# Side-chain changes in a minibinder against a DUF2780 domain

The target was a DUF2780 domain-containing protein from Bacteroidota.

Target sequence: MKKIVLFFTLMAGVATVSQAQIKLPGGAGDVVKNFIAPPAIGDVGKTASGIADLLGSKLSLGATEKKSTLDAVTSFLGQKKDILGLAKTNPADYLKKFNPLQQGFMGKMKTILGAAKYAKLLGLKPSGSNIAGNLLSNLFF

Starting minibinder: NSPSSFSKSDIIEIIKFRIWQRIQDIGEVGEVLKEDPGDAEELIRILRKHVKDLIEFVFALFFAFSQ

Co-folded model of the target and the binder:
Amino acid sequence: MKKIVLFFTLMAGVATVSQAQIKLPGGAGDVVKNFIAPPAIGDVGKTASGIADLLGSKLSLGATEKKSTLDAVTSFLGQKKDILGLAKTNPADYLKKFNPLQQGFMGKMKTILGAAKYAKLLGLKPSGSNIAGNLLSNLFF
Amino acid sequence: NSPSSFSKSDIIEIIKFRIWQRIQDIGEVGEVLKEDPGDAEELIRILRKHVKDLIEFVFALFFAFSQ
């Protein structure tokens, strides 16, 4: 059984039910602002600590999980900050560099959290107008 | 006069990348739902969220091509 075919069939069914709630972009500027532009990263340490505290609360992390999360987030944000300047000047090159950083980070998080908590982490990914100004957007965009 | 920091092709590439990300997220949540239905109500809600986001990005892609 091809899992990809099953997922697309399921997604088509769910998509038809949800279409009335879809928010369309108002123009290219809205697409950039709400879906595309990465958030600025200020102080890596403060940002990572705030994220680890928030995830600790939202995912009910134990002490070891929270410490490992803090270390992984700190490392990821440091690496992302080094390339963040490209996002405005060469977005294609930014995505080329961001993708492997993101995949490595998300792999670490899946290992730290296990499958069930990792799925819940994916549920915290900000969407639409909530992407701007959300602390967790730093992890995903 | 509406200068953009991103070209049409840059916007399209970024939206394609976001679509790819959402497909991966849907896959991960779907596998957990299949193997651990104890949290099924929450996982279904999360799955619906990612499907909604995917659809929004697909419409954004079609909108970007039409510009």

All structures and outcomes were computational predictions, with nothing measured in the laboratory.

## The helical face of the binder

In round 1, the I15→L variant was predicted to bind more tightly than the starting design, and it became the parent sequence. I15 had packed against target V31, whereas leucine kept no persistent contact and the binder shifted. Direct contacts did not explain the gain, although leucine's greater preference for helices may have contributed.

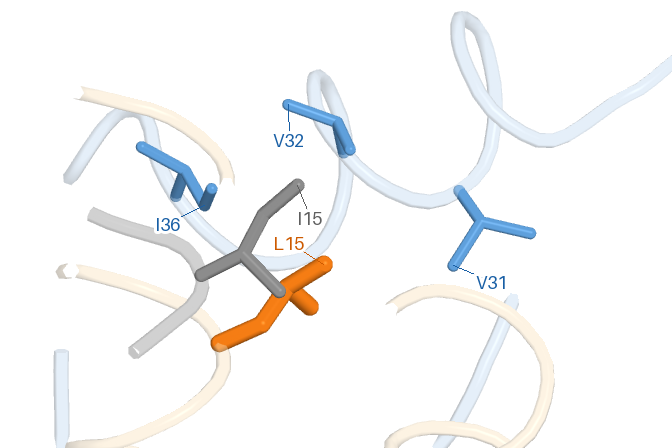
I15→L near target V31, V32 and I36, with the old side chain gray, the new one orange and target residues blue. These views use one predicted model apiece and draw its polar contacts as dashes; the text goes by what most predictions agree on, which may be fewer bonds.

In round 2, F17→S + E28→Q + K49→L + F59→W was predicted to weaken binding greatly. Serine only grazed target N99, where F17 had also covered L95 and F98. Glutamine replaced the salt bridge to target K110 with a hydrogen bond, and leucine lost the hydrogen bond to the target's K125 backbone. As the binder moved, position 59 exchanged target V14, S18 and I22 for L24 and P25. No single loss could be blamed.

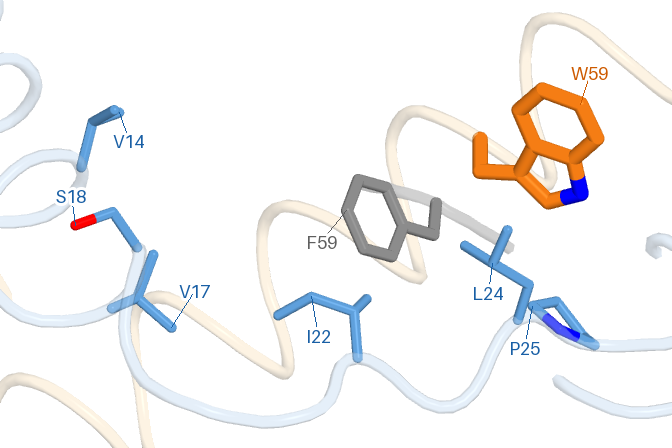
F59→W with target V14, V17, S18, I22, L24 and P25.

Adding E28→L alone in round 3 was expected to make binding much weaker. Glutamate had formed a salt bridge with target K110 and rested against Y118 and L122; with leucine, no reliable complex was modelled. Together with the glutamine variant, this suggested that the negative charge mattered.

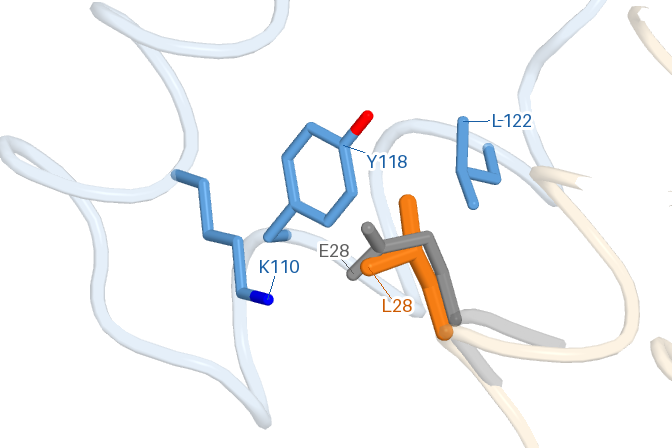
E28→L beside target K110, Y118 and L122.

The binder with V32→I, in round 4, was a predicted hit comparable to the parent sequence and was not retained. Both side chains lay against target A115 and A119, so this shallow patch apparently tolerated an extra carbon without rewarding it. The binder shifted, gaining some contacts and losing others.

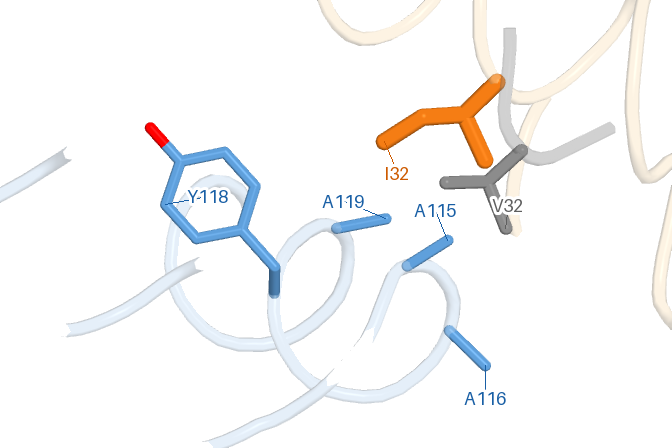
Binder V32→I with target A115, A116, Y118 and A119.

## The N-terminal loop and the adjoining helices

In round 5, the F6→M + E42→W + H50→S + F63→V variant was modelled as binding less tightly than the parent sequence. Methionine preserved packing on target I36 and P91 but lost K88. Tryptophan still met target K120 but could not form a salt bridge. Serine gave up the packing and backbone hydrogen bond at target L122, and valine scarcely reached target A28. Any of these could have contributed.

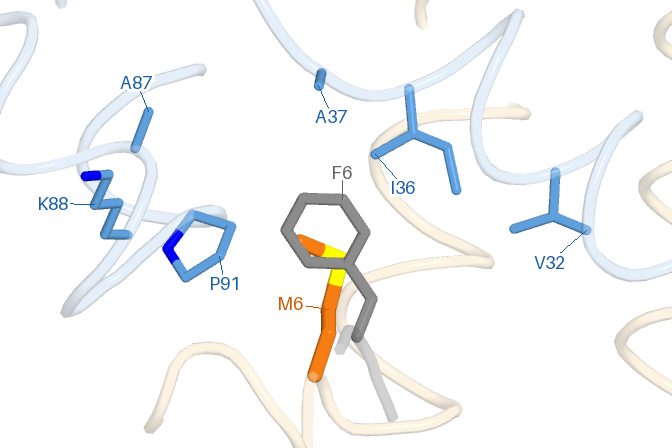
F6→M among target V32, I36, A37, A87, K88 and P91.

In round 6, L15→T was predicted to weaken binding sharply. Neither residue held a stable target contact, so the cause was probably indirect. Threonine is polar and, like the original isoleucine, branches next to the backbone, which may have made it a poorer support for the first helix.

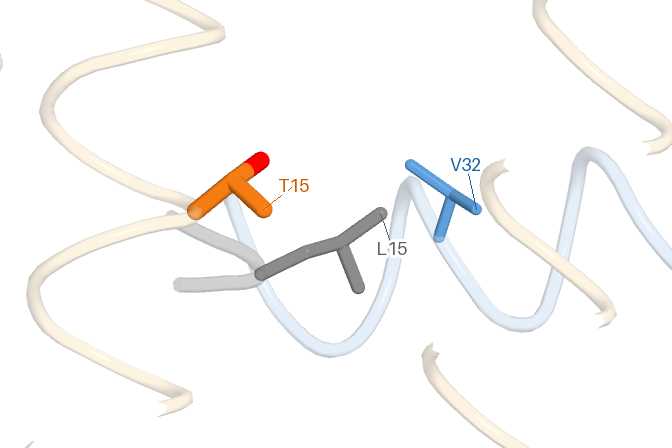
L15→T near target V32.

Introducing S4→Y + I14→Y + E42→W + H50→V in round 7 was expected to make binding far weaker. Binder Y4 gained packing on target A37 and K88, while position 14 kept target L95 but traded P91 for F35. The substitutions at 42 and 50 again removed the bonds to target K120 and L122. The binder also moved, pulling its F17 off target L95 and F98, perhaps because tyrosine crowded position 14.

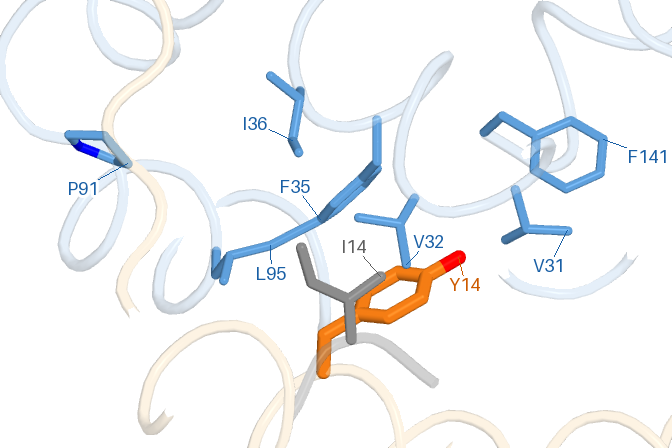
I14→Y with target V31, V32, F35, I36, P91, L95 and F141.

Round 8 gave the binder N1→L + F6→L + D10→E + D53→G, a much weaker predicted hit than the parent sequence. Binder L1 reached target K88, and E10 preserved contact with target P91. However, L6 only brushed the surface that phenylalanine had covered, and glycine removed a hydrogen bond to target S127 while possibly loosening the second helix. Binder E28 also lost its salt bridge.

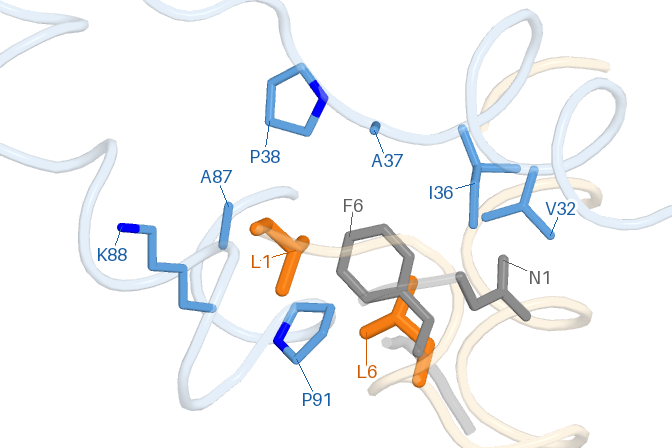
F6→L and N1→L with target V32, I36, A37, P38, A87, K88 and P91.

In round 9, the F6→Y + I11→T + R22→Y + F59→L variant was predicted to bind more tightly and became the parent sequence. Binder Y6 kept target I36 and P91, exchanged K88 for A37 and A87, and hydrogen-bonded to the A87 backbone. Position 11 moved from target V32 to I36. Binder Y22 packed on target K125 without arginine's like charge, while L59 gave up its predecessor's packing and merely grazed target L24. The new hydrogen bond and reduced repulsion were plausible contributors, but neither was isolated.

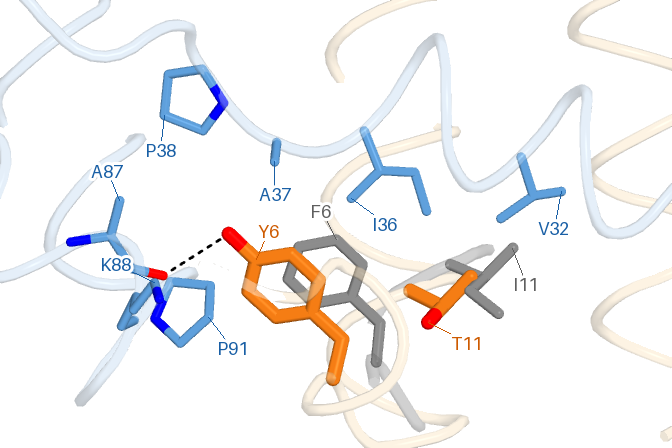
F6→Y and I11→T with target V32, I36, A37, P38, A87, K88 and P91.

## The middle of the first helix

In round 10, F17→Y was predicted to weaken binding. The ring still packed on target L95, F98 and N99 and added a hydrogen bond to N99, so the contacts alone did not explain the decline. Stripping water from a hydroxyl at this largely hydrophobic site may have cost more than the bond returned.

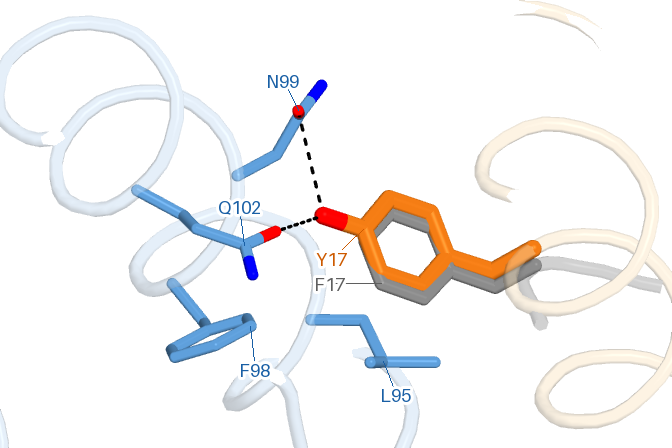
F17→Y against target L95, F98, N99 and Q102.

Adding R18→D + V32→I + E42→V + L54→F in round 11 was expected to make binding much weaker, and no trustworthy arrangement emerged. In the parent sequence, binder R18 had packed on target F141, V32 on A115 and A119, and E42 had paired with K120; L54 had no lasting contact. Since V32→I had been tolerated earlier, the other mutations were likelier causes.

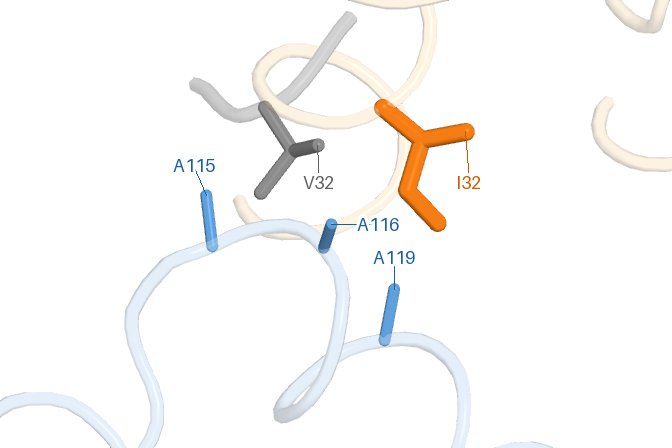
Binder V32→I with target A115, A116 and A119.

The binder with D25→E, in round 12, was a stronger predicted hit and became the parent sequence. Glutamate retained the contact with target L122 and the salt bridge to K125, and now also packed against that lysine. Its extra methylene probably improved the fit while preserving the charge. Nearby, binder E28 gained a hydrogen bond to target Y118, while binder H50 lost its bond to the target's L122 backbone.

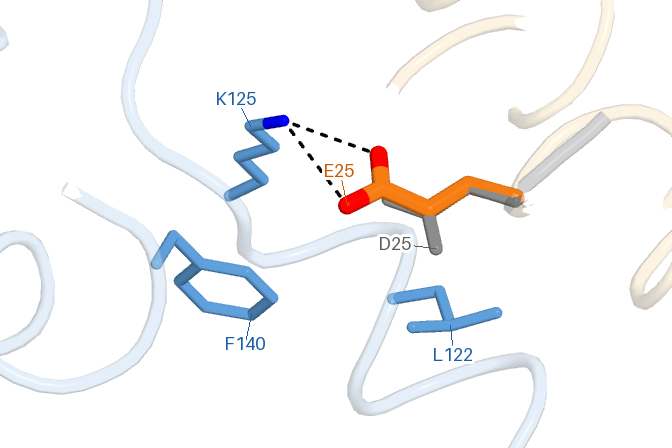
D25→E beside target L122, K125 and F140.

## The C-terminal end and the first helix

In round 13, the A60→I variant was modelled as binding less tightly than the parent sequence. Isoleucine added target A28 to alanine's contact with V31, but the binder shifted, separating its E25 from target L122 and its D39 from target K120. The added bulk may have disturbed packing farther away.

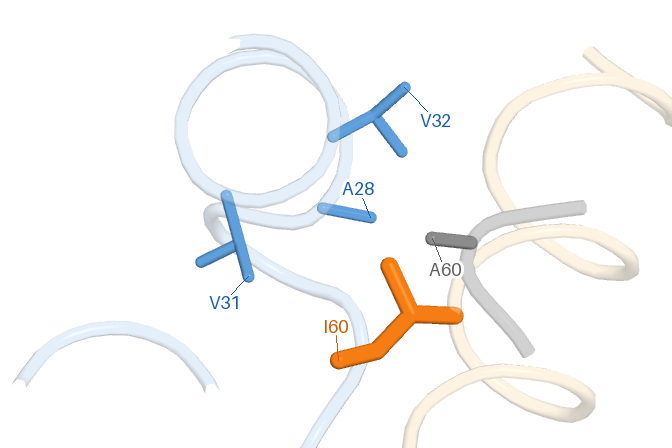
A60→I with target A28, V31 and V32.

In round 14, F62→Q was predicted to leave binding essentially unchanged and was not kept. Neither side chain engaged the target consistently, which probably explained why such different chemistry was tolerated.

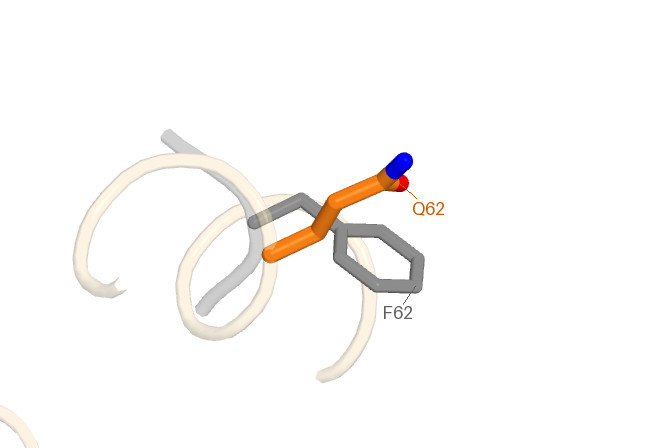
F62→Q, with no target residue close enough to be drawn.

Adding V58→I in round 15 was expected to make binding little different, and the parent sequence was retained. Valine's contact with target M11 disappeared, suggesting that it had contributed little.

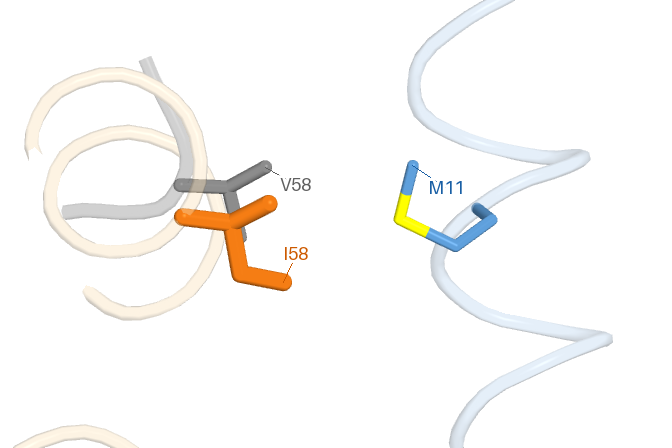
V58→I near target M11.

Round 16 gave the binder Y6→L + F17→P + Q21→H + F63→H, a far weaker predicted hit. Leucine kept only target I36, losing the hydrogen bond to A87. Proline abandoned target L95, F98 and N99 and probably distorted the helix. Binder H21 lost glutamine's hydrogen bonds to target Q102 and the F140 backbone. In the shifted complex, H63 lay against target L24, whereas phenylalanine had skimmed target V32. The individual effects could not be separated.

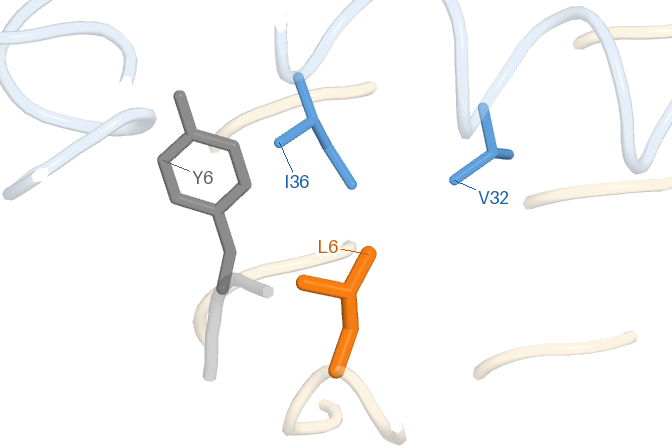
Y6→L near target V32 and I36, with the old binder superimposed on the new pose.

## Preferences of the target surface

The best design came from round 12 and carried F6→Y + I11→T + I15→L + R22→Y + D25→E + F59→L. It was predicted to bind far better than the starting design, through a confidently modelled interface.

Final sequence: NSPSSYSKSDTIEILKFRIWQYIQEIGEVGEVLKEDPGDAEELIRILRKHVKDLIEFVLALFFAFSQ

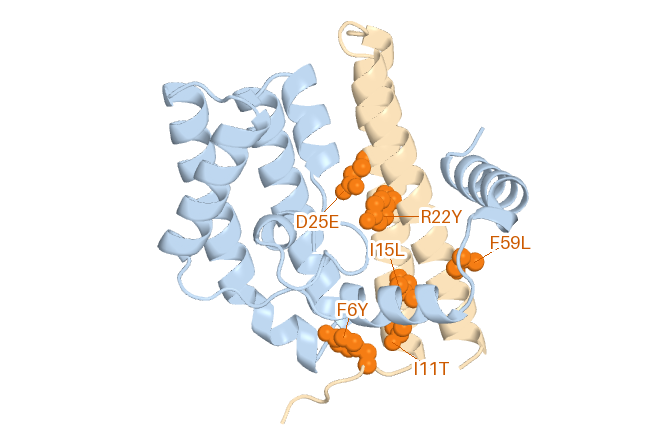
The final complex, with the target pale blue, the binder pale orange and side chains differing from the start as orange spheres.

The predictions favored hydrophobic packing flanked by matched charges. Single mutations supported phenylalanine at binder position 17 against target L95 and F98, glutamate at 25 and 28 opposite target K125 and K110, leucine at 15, and a small residue at 60. Evidence from combined mutations, which was less direct, favored tyrosine at binder position 6 near target A87 and P91, isoleucine at 14, an uncharged ring at 22, and glutamate at 42 opposite target K120. Binder Q21, K49 and D53 supplied hydrogen bonds, but their value was never isolated. Positions 32, 58 and 62 tolerated the substitutions tried.

The predictions argued against removing the acidic partners of the target's lysines, replacing the aromatic ring at binder position 6, placing a hydroxyl at 15 or 17, or adding bulk at 60, even when the new side chain made an additional contact.